Mutating a nanobody against an Actinoplanes anti-sigma factor antagonist

Target sequence: MSEQYLSVSVEQVAPAVTVLTPIGEIDRDSSPALAEAAEPPLDADGCRLIVDLSGVTFCDSAGINLLFRLHRRVAARGGAVSVAGARGIVLQALTVINMSRMLSMHPTLDEAVREATA

Starting nanobody: DVQLVESGGGLVNPGGSLRLSCAASGRTSIILVTGWFRQAPGKEREFVVAIYSGGRTEDAVSLEGRFTISRDNAKNTVYLQINSLRPEDTAVYYCASSNIYVVGQPLRPEHVNYWGQGTLVTVSS

The site on this anti-sigma factor antagonist comprises its N-terminal loop, a strand from Tyr5 to Gln12, and a helical face from Ala33 to Pro41. The nanobody's CDR3 lies along the strand, pairing backbones with target Leu6, Val8 and Val10, while CDR1 and CDR2 reach the strand's end and the helix. Numbering is sequential along each chain, with no antibody scheme. All structures and outcomes here are computed, and none comes from an assay.

Each step mutates the nanobody and is compared with the parent, the best design so far.

Step 1 is Arg27Gly + Ser53Gly. Arg27 hydrogen-bonds to the backbone of target Gln12, and Ser53 to that of Glu36 while resting on Pro40. The pair is predicted to be tolerated, with no gain, so the parent stays. The pose shifts and both bonds disappear, suggesting that neither is essential.

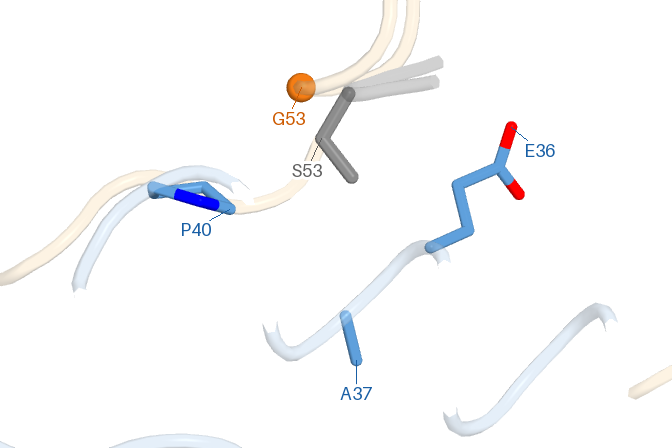
Ser53Gly near target Glu36, Ala37 and Pro40, with the old side chain gray, the new orange and the target blue. In every panel, a dashed line is a polar contact in that particular model; only those that persist from model to model count as bonds in the text.

Step 2, Ser29Lys + Leu32Asp, alters a serine at the interface's fringe and a leucine lying against target Val10 and Ala37. Predicted affinity decreases. No reliable pose emerges, but burying a carboxylate in that nonpolar patch would probably be costly.

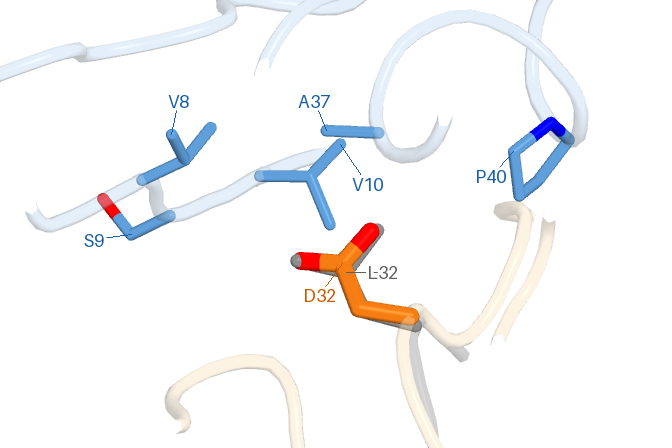
Leu32Asp, overlaid on the parent's pose, with target Val10 and Ala37.

Step 3 combines Leu32Ala + Tyr52His + Gly54Arg + Arg56Tyr. Leu32 covers the same patch, Tyr52 and Gly54 graze target Glu36, and Arg56 forms a salt bridge with it. The variant is expected to be a much weaker binder and cannot be placed with confidence. Lost packing and lost charge pairing could both contribute.

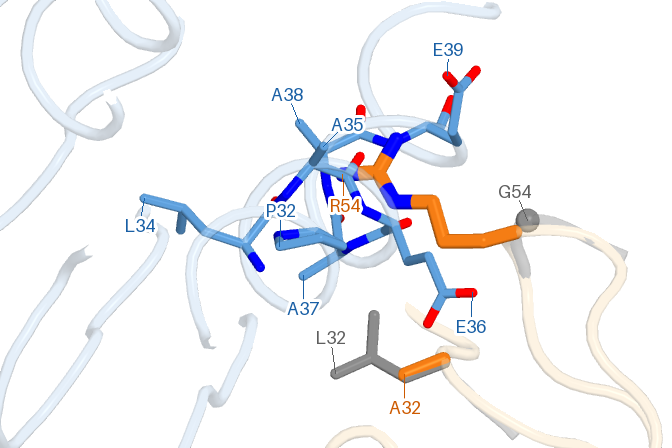
Gly54Arg + Leu32Ala, overlaid on the parent's pose, with target Glu36, Ala37 and their neighbors.

In step 4, Arg56Gln + Asn99His replaces that salt-bridging arginine and an asparagine bonded to the backbone of target Val10. This is computed to be unfavorable, and the binding mode is uncertain. Glutamine lacks the charge to pair with Glu36, and a histidine ring may fit poorly beside the strand.

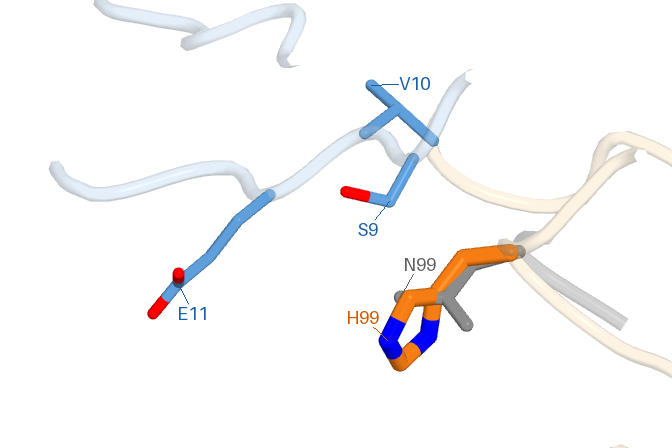
Asn99His beside target Ser9, Val10 and Glu11.

Step 5 makes Ser53Arg + Asn99Gln + Gln105Arg + His111Gln. Ser53 meets target Glu36 and Pro40, Asn99 holds Val10, Gln105 brushes Tyr5, and His111 has no lasting partner. Predicted affinity increases, and this becomes the parent. Arg53 lies against target Ala37 and Glu39, bonding to the Ala37 backbone. Gln99 keeps its Val10 bonds and adds one to Glu11, Arg105 rests on Gln4, and Gln111 remains free. Longer reach and positive charge may suit this acidic surface, though no mutation can be credited alone.

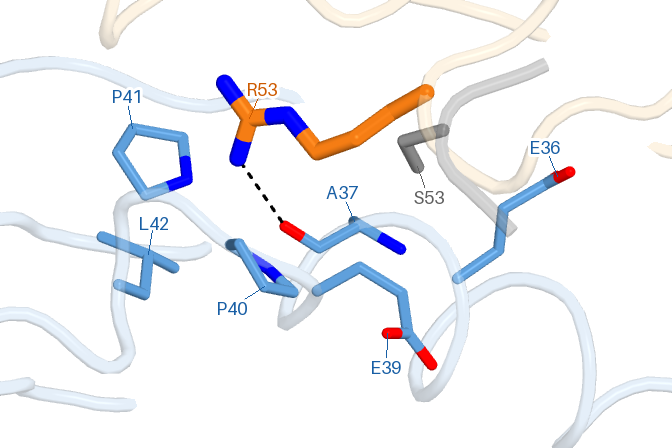
Ser53Arg with target Glu36, Ala37, Glu39 and Pro40.

Step 6 is Arg53Glu + Gly54Asn, where Arg53 contacts target Ala37 and Glu39 and Gly54 skims Glu36 and Glu39. A weaker binder is expected. The nanobody adopts a different pose, with Glu53 against Pro40 and Asn54 just reaching it. Repulsion from the helix's glutamates is a plausible cause.

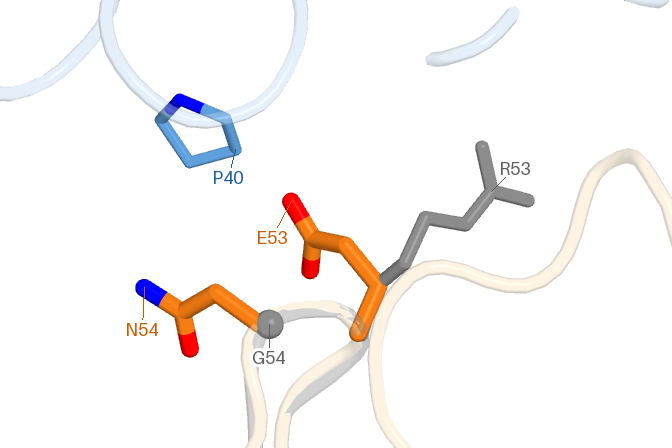
Arg53Glu + Gly54Asn near target Pro40, with the parent overlaid on the new pose.

Step 7, Arg53Asn + Arg105Lys, exchanges the arginines touching the target's helix and Gln4. It is predicted to be damaging. Asn53 rests only on Pro40 and Lys105 loses steady contact, although nanobody Val103 gains Ala33. The shorter side chains seem unable to replace the arginine contacts.

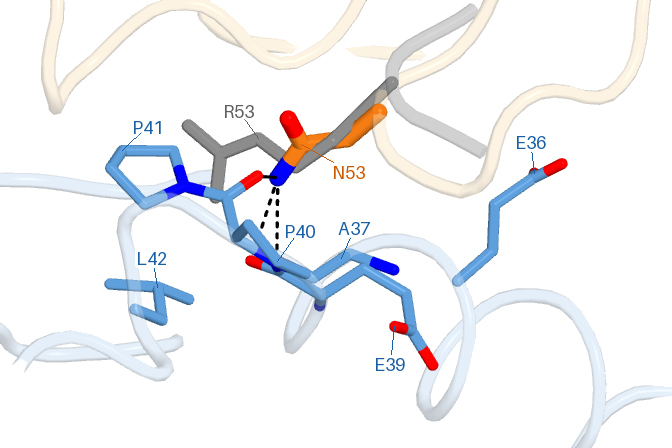
Arg53Asn with target Glu36, Ala37, Glu39 and Pro40.

Step 8 introduces Gly54Leu + Gly104Ser. Gly54 lightly touches target Glu36 and Glu39, while Gly104 makes no steady contact. Predicted affinity decreases sharply, and no dependable pose is found. Glycine allows tight turns and close approach, either of which these loops may need.

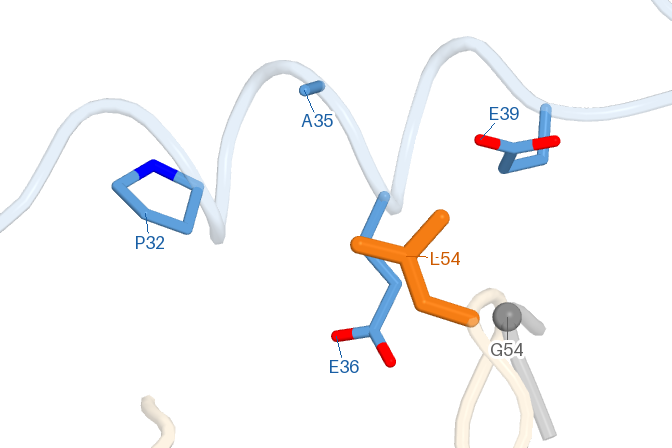
Gly54Leu, overlaid on the parent's pose, near target Glu36 and Glu39.

Step 9 is Ile30Phe + Tyr101Glu. Ile30 lies on target Glu11 and Gln12, while Tyr101 pairs backbones with Val8, covers Ala33, and hydrogen-bonds to Ala33 and Glu36. The combination is computed to be unfavorable. In a shifted pose, Phe30 meets Val10 and Gln12, Glu101 keeps only the backbone pairing, and nanobody Arg53 loses its Ala37 bond and Glu39 contact. Trading a ring for negative charge beside Glu36 is the likelier problem.

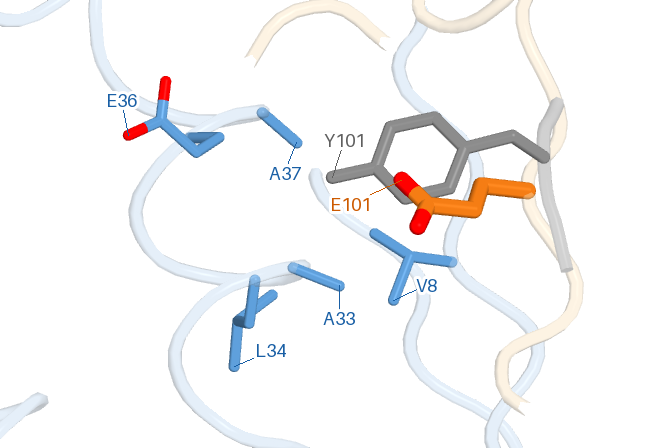
Tyr101Glu with target Val8, Ala33 and Glu36.

In step 10, Tyr52Phe + Val103Asn changes a tyrosine marginally touching target Glu36 and a valine that pairs with and leans on Leu6. The result is expected to be a far weaker binder, with no trustworthy pose. Asparagine is probably a poor substitute for valine, which favors strands and offers leucine a nonpolar surface.

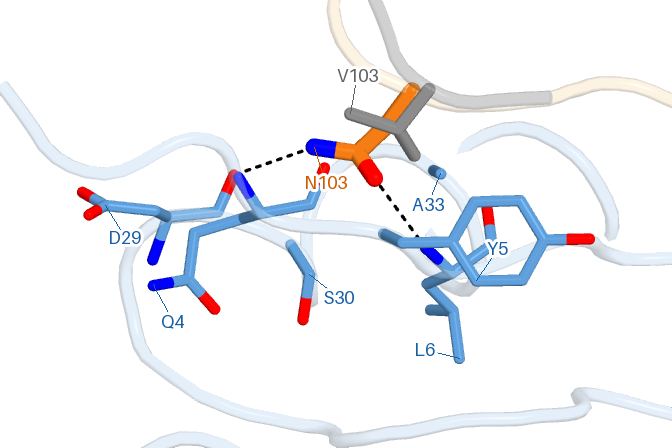
Val103Asn near target Tyr5, Leu6 and Ala33.

Step 11, Val33Thr + Glu58Asp, involves residues with no steady target contact. It is predicted to be advantageous and becomes the parent. Neither new residue engages the target either, so any effect is probably indirect. Nanobody Val103 gains backbone pairing with target Tyr5, Tyr101 settles against Glu36, and Arg53 moves from Ala37 and Glu39 to Pro40.

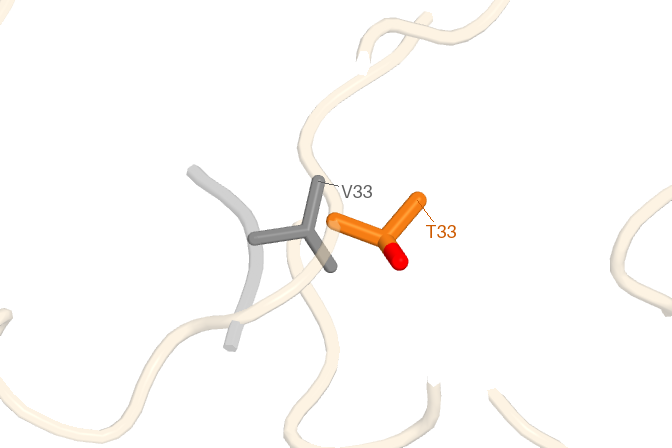
Val33Thr, with no target residue close enough to be drawn.

Step 12 combines Ser29Asp + Arg53Lys + Gln99Leu + Tyr101His. Ser29 grazes target Pro40, Arg53 rests on it, Gln99 bonds to Val10, and Tyr101 contacts Val8, Ala33 and Glu36. This is computed to be strongly unfavorable. Asp29 and Lys53 touch Pro40 much as before. Leu99 keeps backbone pairing but cannot make the side-chain bond to Val10, and His101 still bonds to Glu36 but no longer lies against it. Those losses may add up.

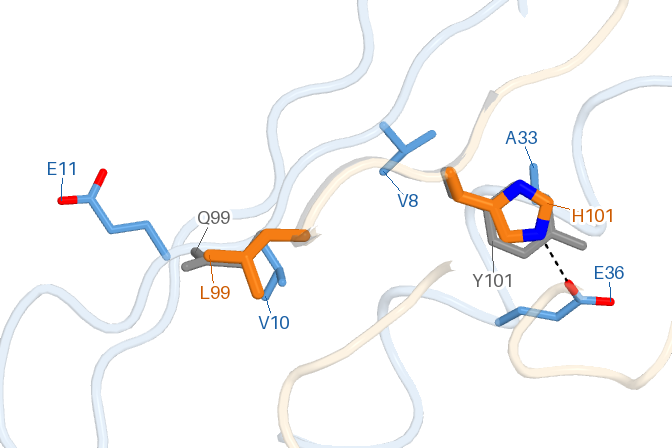
Tyr101His + Gln99Leu with target Val8, Val10, Ala33 and Glu36.

Step 13 makes Gly54Ser + Val102Met, at a glycine just touching target Glu36 and a valine against Gln4. Predicted affinity decreases greatly, leaving the pose unresolved. Position 54 may not accept even a small side chain, or methionine may support the strand less well than branched valine.

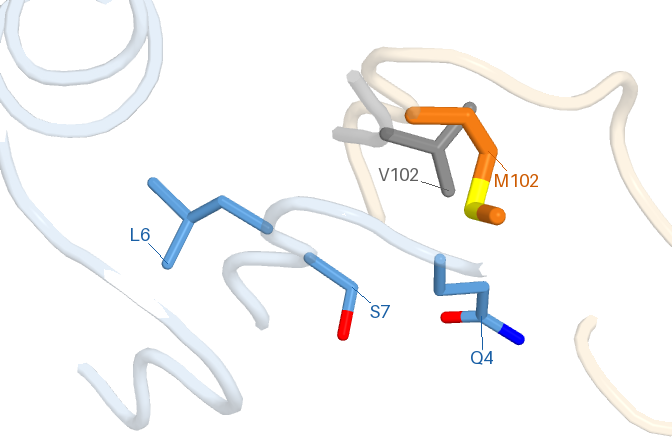
Val102Met with target Gln4, Leu6 and Ser7.

Step 14 is Arg27Lys + Tyr101Phe. Arg27 only brushes target Gln12, whereas Tyr101 covers Ala33 and Glu36 and hydrogen-bonds to the latter. The pair is predicted to be severely damaging. Lys27 has no steady contact, and Phe101 retains the packing and Val8 pairing but loses the Glu36 bond. The missing hydroxyl is a suspect, though the contacts hardly explain so large a drop.

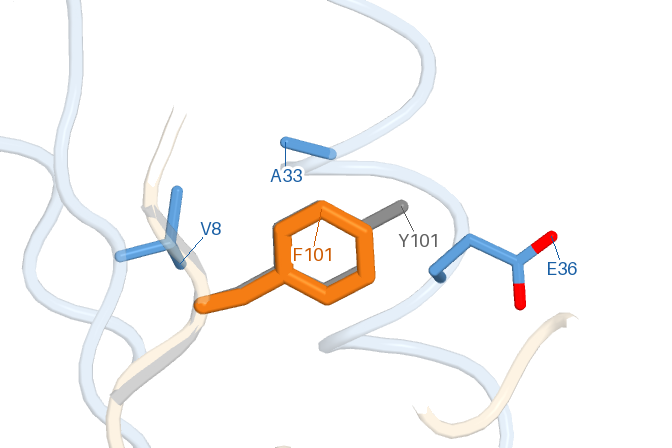
Tyr101Phe with target Val8, Ala33 and Glu36.

In step 15, Arg53Lys + Gln111Asp replaces the arginine on target Pro40 and a glutamine that by now hydrogen-bonds to Gln4. The variant is expected to be a weaker binder. Lys53 touches Glu36 and Pro40, but Asp111 is disengaged, and nanobody Val102, Arg105 and Pro106 lose contacts with Glu3 or Gln4. Negative charge near Glu3 may loosen this end of the interface.

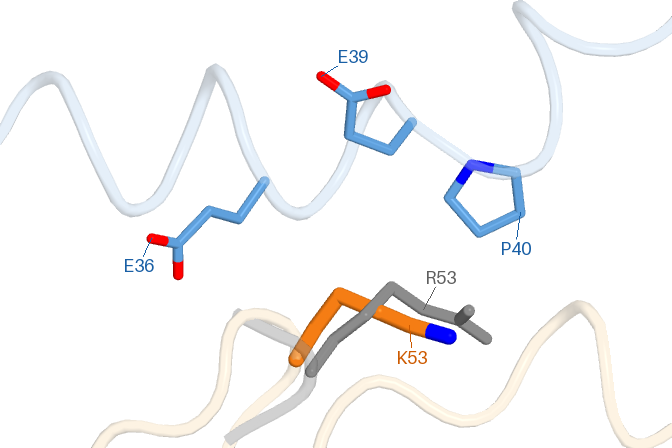
Arg53Lys with target Glu36, Glu39 and Pro40.

Step 16 introduces Arg53Trp + Gln99Asn + Val102Ala + Val103Ala. The old residues contact, in order, target Pro40, Val10, Gln4, and Tyr5 with Leu6. The set is computed to be highly unfavorable, and no convincing pose results. The alanines probably weaken packing along the strand, while tryptophan removes a positive charge near the acidic helix.

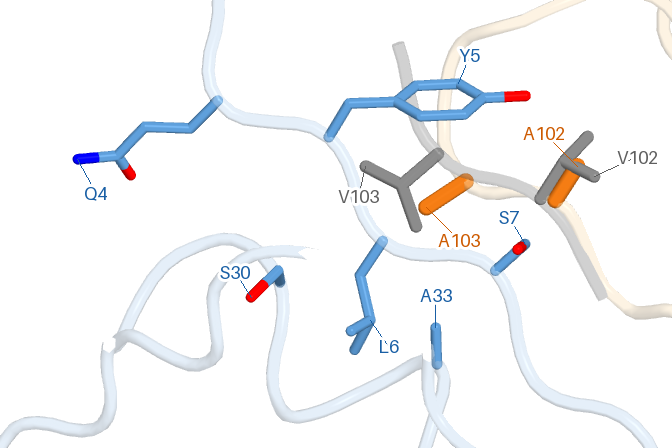
Val103Ala + Val102Ala with target Gln4, Tyr5, Leu6 and Ser7.

Step 17 is Ile30Phe + Arg105Ser. Ile30 now scarcely reaches target Val10, and Arg105 lies against Glu3 and Gln4. Predicted affinity increases, and both mutations are kept. Phe30 spans Val10, Gln12, Pro40 and Pro41, plausibly filling the space between strand and helix. Ser105 bonds to the backbones of Ser2 and Glu3 and sits against Ser2 and Gln4. Nanobody Arg53 gains a salt bridge to Glu36 as Tyr101 loses its bond there, so that bond appears dispensable here. The return of Phe30 also points to Tyr101Glu as the liability in step 9.

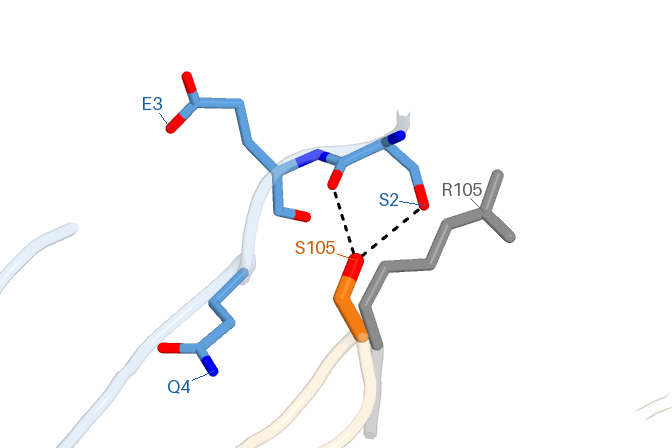
Arg105Ser with target Ser2, Glu3 and Gln4.

The best design is that of step 17, carrying Ile30Phe + Val33Thr + Ser53Arg + Glu58Asp + Asn99Gln + Gln105Ser + His111Gln relative to the start. It is expected to be a much stronger binder than the starting nanobody, and its interface is modelled with confidence.

Final nanobody: DVQLVESGGGLVNPGGSLRLSCAASGRTSFILTTGWFRQAPGKEREFVVAIYRGGRTDDAVSLEGRFTISRDNAKNTVYLQINSLRPEDTAVYYCASSQIYVVGSPLRPEQVNYWGQGTLVTVSS

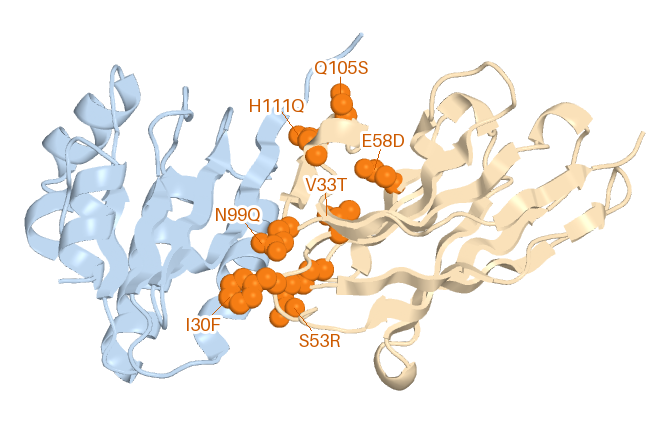
The final complex, with the target pale blue, the nanobody pale orange and the side chains that differ from the start as orange spheres.

The predictions favor a CDR3 that pairs with the target's strand from Tyr5 to Val10. On the nanobody, that means an amide at 99, preferably glutamine, Ile100 against target Ser9, tyrosine at 101 over Ala33 and Glu36, and branched nonpolar valines at 102 and 103. Neutral polar Ser105 and Gln111, helped by Pro106 and Arg108, hold the target's N-terminal loop through hydrogen bonds.

Between strand and helix, the predictions favor hydrophobic bulk from nanobody Phe30 and Leu32, with Arg53 meeting target Glu36 and Pro40. Thr33 and Asp58 are favored together despite making no direct contact. They disfavor acidic residues at nanobody positions 32, 53, 101 and 111, any tested side chain at Gly54, and the replacements tried for Tyr101, Val102 and Val103. Because every step changes several residues, these preferences for single positions remain inferences.